# Swaps in a minibinder against a lytic transglycosylase domain-containing protein

The target is a lytic transglycosylase domain-containing protein from Acidithiobacillaceae.

Target sequence: MIPLPVCETAAAIYYHEPVIILRAIAKVEGGWRGARVQDANGTADHGLMQINSVWRPVLHREGWRMHSVQWHDCASTFVGAWILRQELNQAHNFWLGVAWYQSRNPVYGVPFAHKVYRAAQEITDGSKR

Starting minibinder: MSDKKKLKVIVIPEGLFLIVKGKMYVLAKDGKLYNISHNNPFEEEDENLTDEELEKKYGMSRDEAFEKYEKEVIKELKKDLKEVLK

Here is the predicted structure of the unmutated complex.
């Protein structure tokens, strides 16, 4: 199985995103290999990047299968990065795009973006001696 | 938004990120080829199976199935690389 850091670097470069943000999103989402977390509205969040089942038809058209997203951290990372790219492109503002990764409703999206910002800082500070 | 061109190569610090006929791979600095599990050996309906149900259906664990599939995909990649490189 490919090492997660290699996959994160590849996804970040491919989708033109900061690798630290992909790592921060994964940390804030709290997902894990094989995760399937039921939501109140009958959907579920899958895998390391907590990819919601609402994306299944779109991901299938893009050649991704939800089983891979759930059980393969690299597939989860690439799909998460792809979703972030869609939201960044539509939001026309970086931190709004990060918020939209979680929700277009600012009650949920804005706190998420704040958590991602803090997590990115913690990861950066933790890499200092 | 599938790119069906022959070969795309992107240099990354850990090696080469390859896209071959729309499928994603990494050639690591140690020479090892990795499949990014864009696809898998399971049926779409298998998503809802427990680990026990999946083992019963396929005669192997989920990890064993992914590993076996990756070996087959890497063989296919080597063939595809020969074709696209002439």
């Amino acid at each position: 199985m490919i090492p997660l850091p290699v996959c994160e670097t590849a996804a970040a470069i491919y989708y033109h995103e900061p690798v630290i943000i992909l790592r921060a999103i994964a940390k804030v989402e709290g997902g894990w290999r094989g995760a399937r977390v039921q939501d109140a509205n009958g959907t579920a969040d899958h895998g390391l990047m907590q990819i919601n089942s609402v994306w299944r038809p779109v991901l299938h058209r893009e050649g991704w299968r939800m089983h891979s997203v759930q059980w393969h951290d690299c597939a989860s990372t690439f799909v998460g990065a792809w979703i972030l790219r869609q939201e960044l492109n539509q939001a026309h503002n970086f931190w709004l795009g990060v918020a939209w990764y979680q929700s277009r409703n600012p009650v949920y999206g804005v706190p998420f973006a704040h958590k991602v910002y803090r997590a990115a800082q913690e990861i950066t500070d933790g890499s200092k001696r | 938004m599938s790119d069906k061109k022959k070969l795309k190569v992107i240099v990354i610090p850990e090696g080469l990120f390859l896209i071959v006929k729309g499928k994603m791979y990494v050639l690591a600095k140690d020479g090892k080829l990795y499949n990014i599990s864009h696809n898998n050996p399971f049926e779409e309906e298998d998503e809802n199976l427990t680990d026990e149900e999946l083992e019963k259906k396929y005669g192997m664990s989920r990890d064993e199935a992914f590993e076996k599939y990756e070996k087959e995909v890497i063989k296919e990649l080597k063939k595809d690389l020969k074709e696209v490189l002439k």

All structures and binding effects here are model predictions, and experiments might show otherwise.

## Round 1: R62F

Arg62, in the binder's third helix, hydrogen-bonds to target His67 and rests against Trp71. Taken alone, the R62F variant is predicted to bind far less tightly than the starting design, which remains the baseline. The variant cannot be placed reliably on the target, so its contacts are unknown. Phenylalanine's inability to supply arginine's hydrogen bond may be the cause.

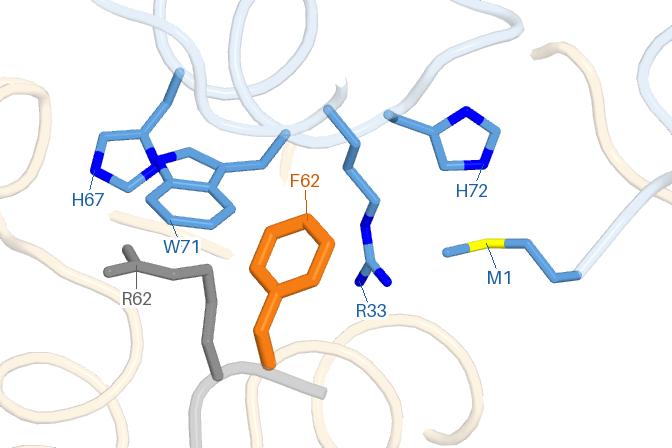
R62F, with the old side chain in gray, the new in orange, and target residues including Arg33, His67 and Trp71 in blue. The close-ups each come from a single predicted structure, whose polar contacts are dashed; some don't hold up in repeat predictions, and the text doesn't count them.

## Round 2: E14T + E43Q

In the binder's loops, Glu14 touches target Val6 and hydrogen-bonds to Thr9, while Glu43 only grazes target Arg65. The pair neither helps nor hurts predicted binding and is not kept. Thr14 retains only the Val6 contact, and Gln43 stays marginal, suggesting that the bond to target Thr9 is dispensable.

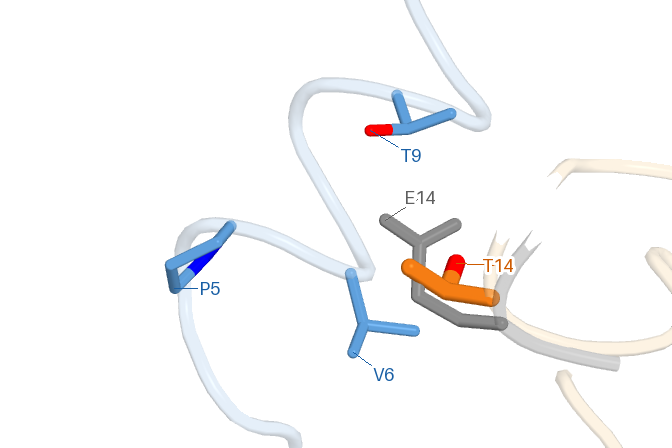
E14T beside target Pro5, Val6 and Thr9.

## Round 3: D46F

Asp46, in the binder's first helix, just brushes target His67. Carrying D46F, the modelled complex appears far less stable than the baseline. No dependable binding arrangement emerges, and the faint original contact does not explain so large a loss.

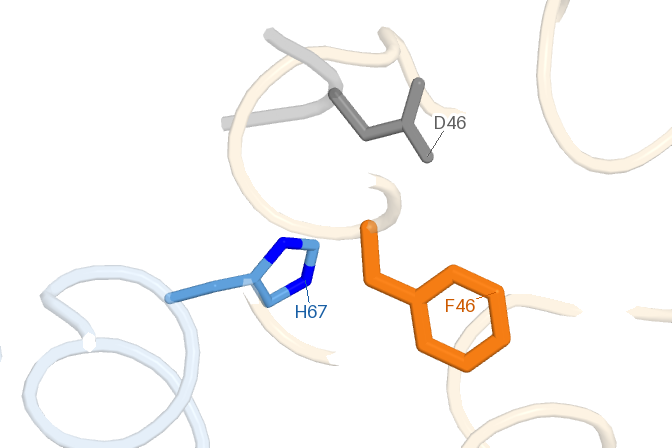
D46F laid onto the earlier design's pose, near target His67.

## Round 4: I12S

Binder loop residue Ile12 sits against Ala10 and Ile13 on a target helix. The I12S variant is predicted to bind less tightly than the baseline. Serine only skims target Thr9 and Ile13; binder Glu14 also loses its bond to Thr9, and binder Phe17 its contact with target Tyr14. A small polar side chain probably covers this nonpolar patch poorly.

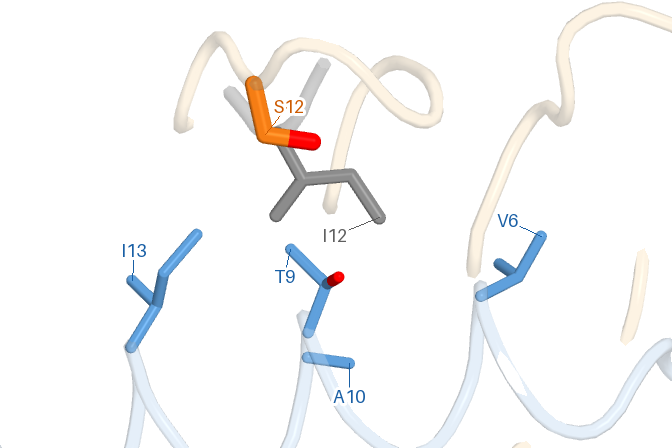
I12S facing target Val6, Thr9, Ala10 and Ile13.

## Round 5: F17S

Phe17, on the binder's second strand, contacts target Ala10, Tyr14 and Phe78. F17S hurts predicted binding. Serine keeps only a faint touch on Ala10, and binder Met24 loses target Trp64, although binder Asn40 gains target Arg65. The likely cost is the removal of hydrophobic surface from a largely aromatic patch.

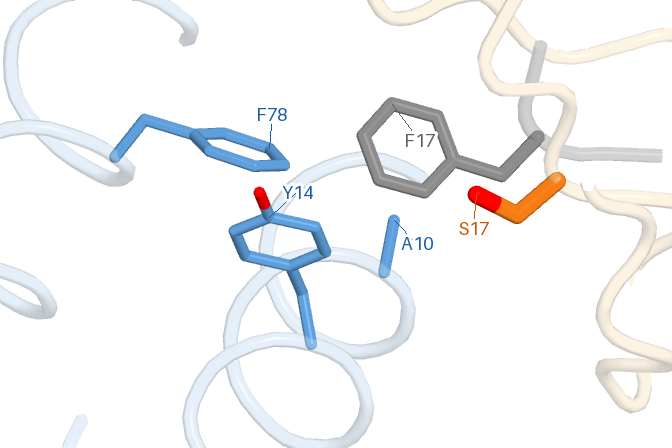
F17S opposite target Ala10, Tyr14 and Phe78.

## Round 6: I19L + F42M

Ile19, on the binder's second strand, touches target Tyr14. Binder loop residue Phe42 lies against target His67 and has a backbone hydrogen bond to Arg65. With both swaps, the modelled complex appears less stable than the baseline. Leu19 and Met42 keep the Tyr14 and His67 contacts, but the backbone bond disappears. That points toward F42M, though this round cannot separate the two.

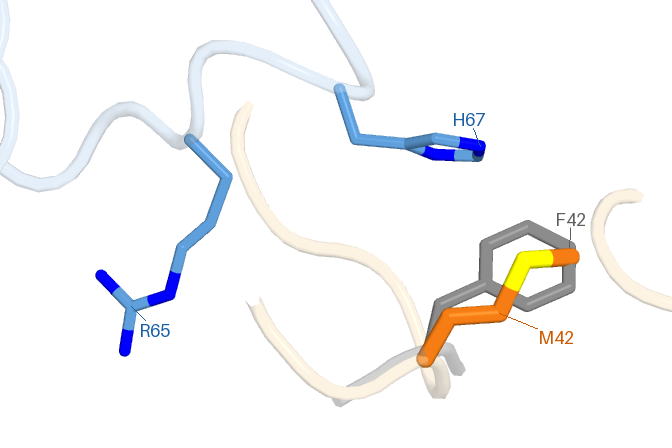
F42M next to target Arg65 and His67.

## Round 7: F17L

Binder Phe17, which meets target Ala10, Tyr14 and Phe78, now becomes leucine. This variant is predicted to bind more tightly and becomes the baseline. Leu17 keeps only Tyr14, and binder Met24 loses target Trp64, so the contacts do not explain the gain. Perhaps leucine preserves the hydrophobicity that serine lacks while fitting more easily than a ring.

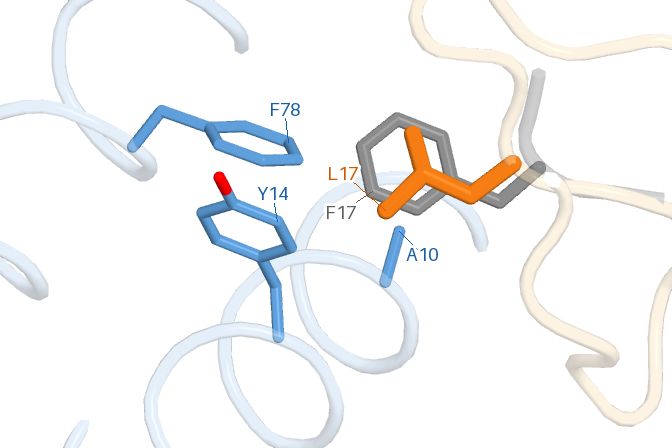
F17L with target Ala10, Tyr14 and Phe78.

## Round 8: F42M

Binder Phe42, with its contact to target His67 and backbone bond to Arg65, is now swapped alone. F42M hurts predicted binding relative to the new baseline. Methionine again keeps His67 and loses the bond, while binder Ile36 and Ser37 lose packing against target Trp64 and His72, respectively. A rigid ring may hold this loop in place better than a flexible chain.

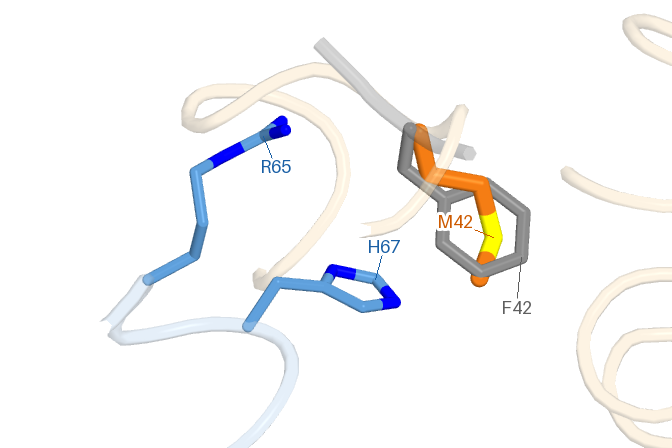
F42M alongside target Arg65 and His67.

## Round 9: I12G + M24P

Binder Ile12 covers target Ala10 and Ile13, and Met24, on the binder's third strand, meets target Tyr14 and Phe78. Carrying both swaps, the computed complex appears less stable than the baseline. Pro24 keeps both partners, but Gly12 hardly reaches Ile13. Binder Ile10 loses target Tyr14, and binder Glu14 its bond to target Thr9. The lost coverage resembles I12S, though proline could also strain the strand.

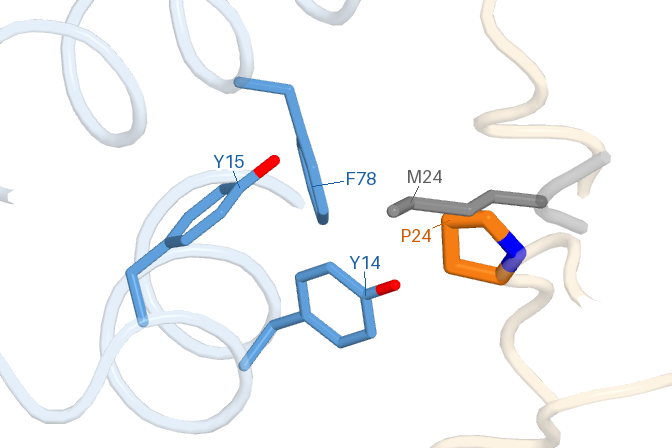
M24P near target Tyr14, Tyr15 and Phe78.

## Round 10: H38M

Binder loop residue His38 leans on target Trp64 and shares a backbone-to-backbone hydrogen bond with Arg65. H38M helps predicted binding and joins F17L in the baseline. Met38 keeps both interactions and adds target Gly63, while binder Tyr34 loses target Pro3. A flexible nonpolar chain probably follows the surface around the tryptophan more closely than histidine does.

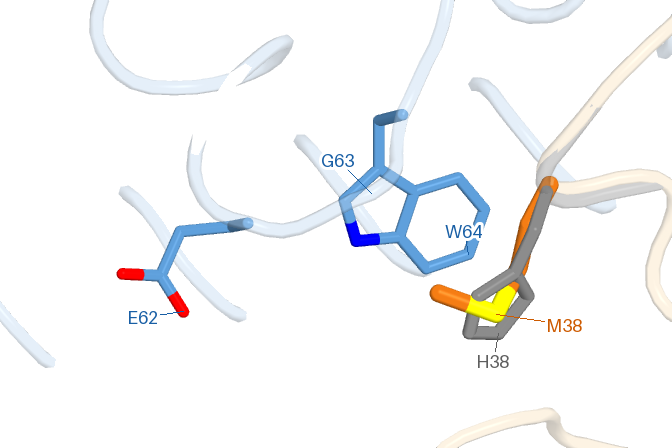
H38M beside target Glu62, Gly63 and Trp64.

## Round 11: I36P + D63Q

Binder loop residue Ile36 nestles among target Trp64, Cys74 and Phe78, and Asp63, in the binder's third helix, forms a salt bridge with target Arg33. With these swaps, the modelled complex appears far less stable than the baseline.

Pro36 gains a backbone bond to target Ala75 but keeps only Phe78 of its former partners, and Gln63 makes no lasting contact. The loop's contacts also shift: binder Ser37 trades packing against target His72 for Trp64, while binder Met38 leaves target Gly63 and Trp64 for Ser68 and His72. The rearranged loop, the missing salt bridge or both could be responsible.

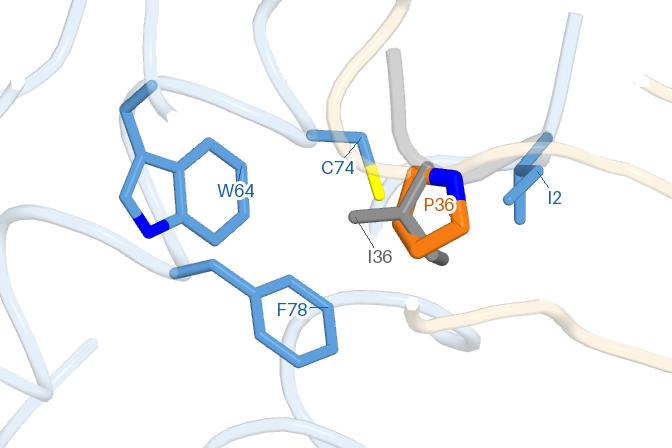
I36P among target Ile2, Trp64, Cys74 and Phe78.

## Round 12: R62K

Binder Arg62 hydrogen-bonds to target His67 and lies along Trp71. The R62K variant is predicted to bind far less tightly than the baseline. Lysine keeps Trp71 but loses the bond; binder Phe66 also loses His67, while binder Asn39 gains packing against target Arg65. Positive charge alone seems insufficient without the reach and bonding geometry of arginine's guanidinium group.

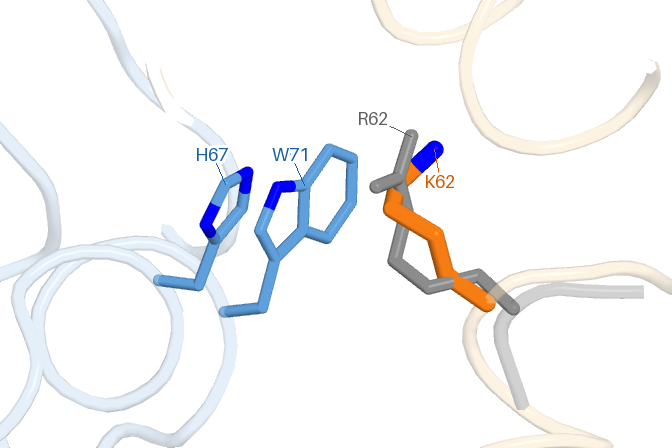
R62K facing target His67 and Trp71.

## Round 13: M24F + S37P

Binder Met24 touches target Tyr14 and Phe78. Binder loop residue Ser37 contacts and hydrogen-bonds to target His72, with a backbone bond to Ser68. Together the swaps help predicted binding, and both enter the baseline.

Phe24 adds target Trp64 to its partners. Pro37 gives up the His72 hydrogen bond, keeps the other interactions and adds target Cys74. Binder Leu17, Val26 and Tyr34 regain target Ala10, Val6 and Pro3, respectively. The larger ring may fill the aromatic patch while proline steadies the loop, but neither swap can be credited alone.

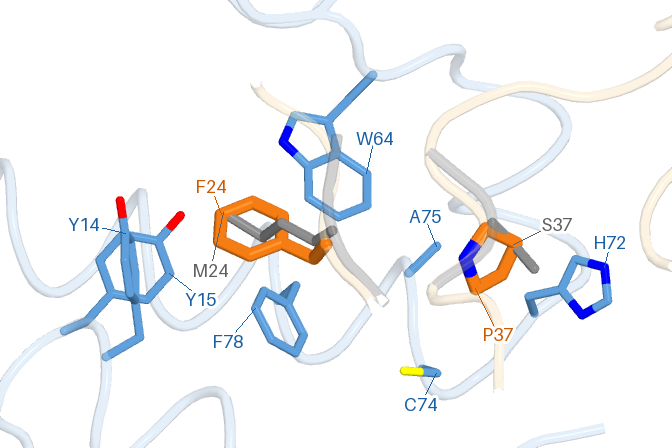
S37P and M24F with target residues including Tyr14, Trp64, His72, Cys74 and Phe78.

## Round 14: R62K

In the updated baseline, binder Arg62 still bonds to target His67 and touches Trp71. Carrying R62K, the modelled complex appears less stable. Lysine again keeps only Trp71. Binder Asn40 and Asp51 gain contacts, but binder Ile36, Pro37 and Asn48 lose target Ile2, Cys74 and Arg36, respectively. The repeated penalty supports a role for the His67 bond.

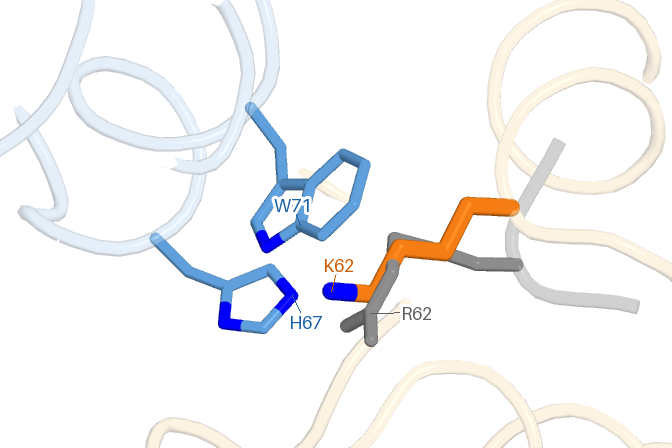
R62K next to target His67 and Trp71.

## Round 15: E47K

Glu47, in the binder's first helix, forms a salt bridge with target Arg56 and touches His67. The E47K variant is predicted to bind about as tightly as the baseline and is not kept. Lysine loses the bridge and approaches positively charged target Arg36. It also hydrogen-bonds to target His46 and Gln70, contacts Met66, His67 and Gln70, and makes backbone bonds to His67, Gln70 and Trp71. These interactions may offset the poorer charge pairing.

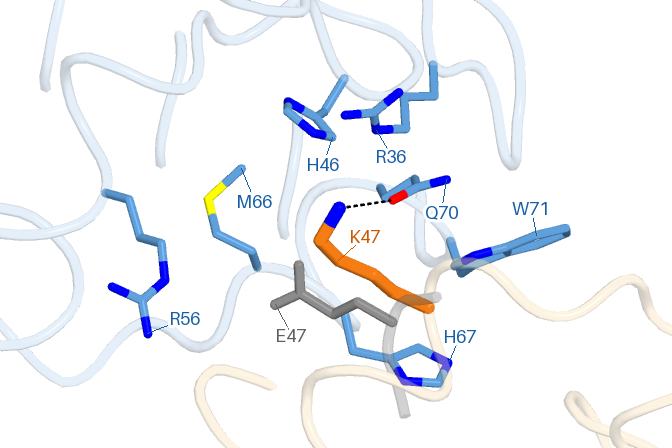
E47K among target residues including Arg36, His46, Arg56, His67 and Gln70.

## Round 16: F42Y

Binder Phe42 still rests on target His67 with a backbone bond to Arg65. F42Y neither helps nor hurts predicted binding, so phenylalanine stays. Tyrosine preserves both interactions, unlike methionine, which fits the idea that an aromatic ring positions this loop.

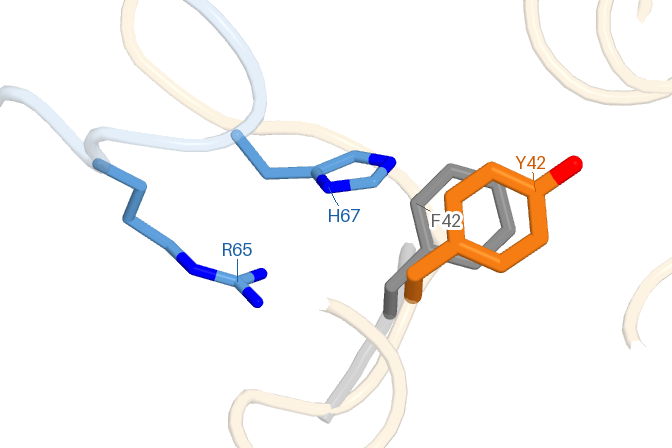
F42Y beside target Arg65 and His67.

## Round 17: V11P

Val11, on the binder's first strand, only grazes target Ile13. Carrying V11P, the modelled complex appears about as stable as the baseline, which is unchanged. Proline makes the same glancing contact, so this side chain probably contributes little to the interface.

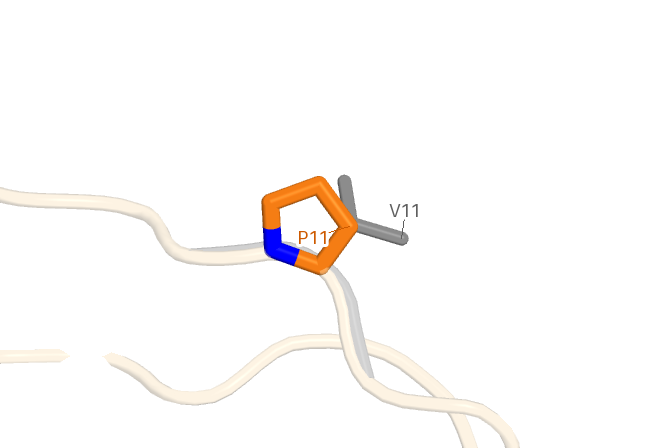
V11P, with no target residue near enough to draw.

## Round 18: Y34L

Tyr34, on the binder's fourth strand, spans target Met1, Ile2 and Pro3. The Y34L variant is predicted to bind about as tightly as the baseline and is not kept. Leucine retains only Ile2, and binder Glu44 loses its salt bridge with target Arg65. A nonpolar contact with Ile2 may be enough here.

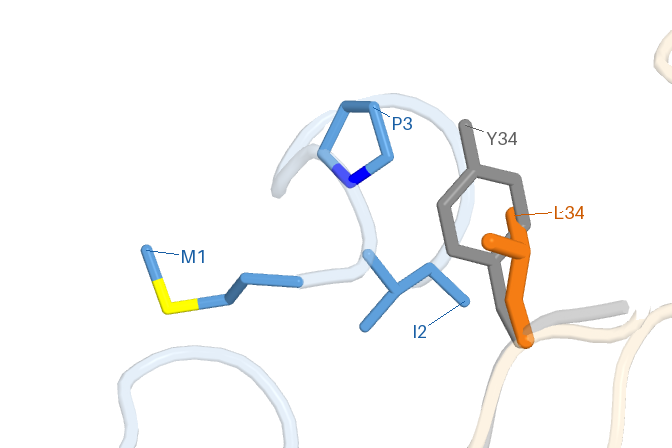
Y34L against target Met1, Ile2 and Pro3.

## Round 19: I12M

Binder Ile12 contacts target Ala10 and Ile13. I12M leaves predicted binding about the same, so isoleucine stays. Methionine covers target Thr9 and Ala10 instead, while binder Pro13, Val26 and Ile36 lose some packing. Given the serine and glycine variants, nonpolar bulk seems to matter more here than exact shape.

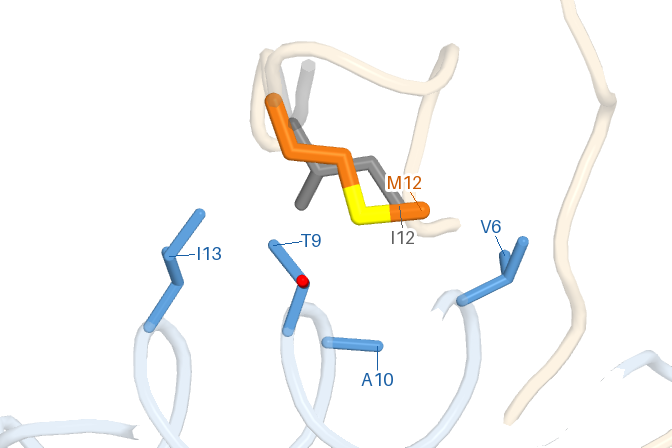
I12M near target Val6, Thr9, Ala10 and Ile13.

## The final design and what this target wants

The best design carries F17L + M24F + S37P + H38M. It is predicted to bind far better than the start, with a confidently modelled interface.

Final sequence: MSDKKKLKVIVIPEGLLLIVKGKFYVLAKDGKLYNIPMNNPFEEEDENLTDEELEKKYGMSRDEAFEKYEKEVIKELKKDLKEVLK

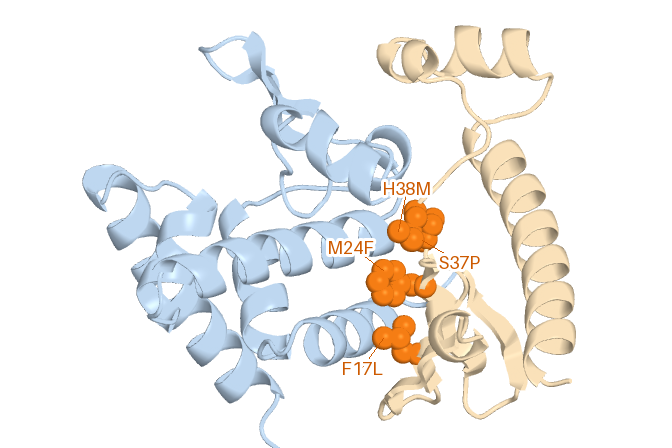
The whole final complex, with the target in pale blue, the binder in pale orange and side chains that differ from the start as orange spheres.

The predictions favor hydrophobic cover over target Ala10, Ile13, Tyr14, Trp64 and Phe78. On the binder, that means isoleucine or methionine at 12, leucine at 17 and methionine at 38. Phe24 and Pro37 are favored as a pair, with Ile36 reaching into the same aromatic patch.

Around target Arg65, His67 and Trp71, the predictions favor an aromatic ring at binder position 42, which accompanies the loop's backbone bond, and arginine at 62, which supplies both packing and a hydrogen bond. Binder positions 11, 14, 34, 43 and 47 tolerate the swaps tried.

The predictions argue against serine at binder positions 12 and 17, methionine at 42, and lysine or phenylalanine at 62. They also disfavor I12G + M24P and I36P + D63Q, although the individual contributions are unresolved. Phenylalanine at 46 is strongly disfavored too, so a position with little target contact is not necessarily free to change.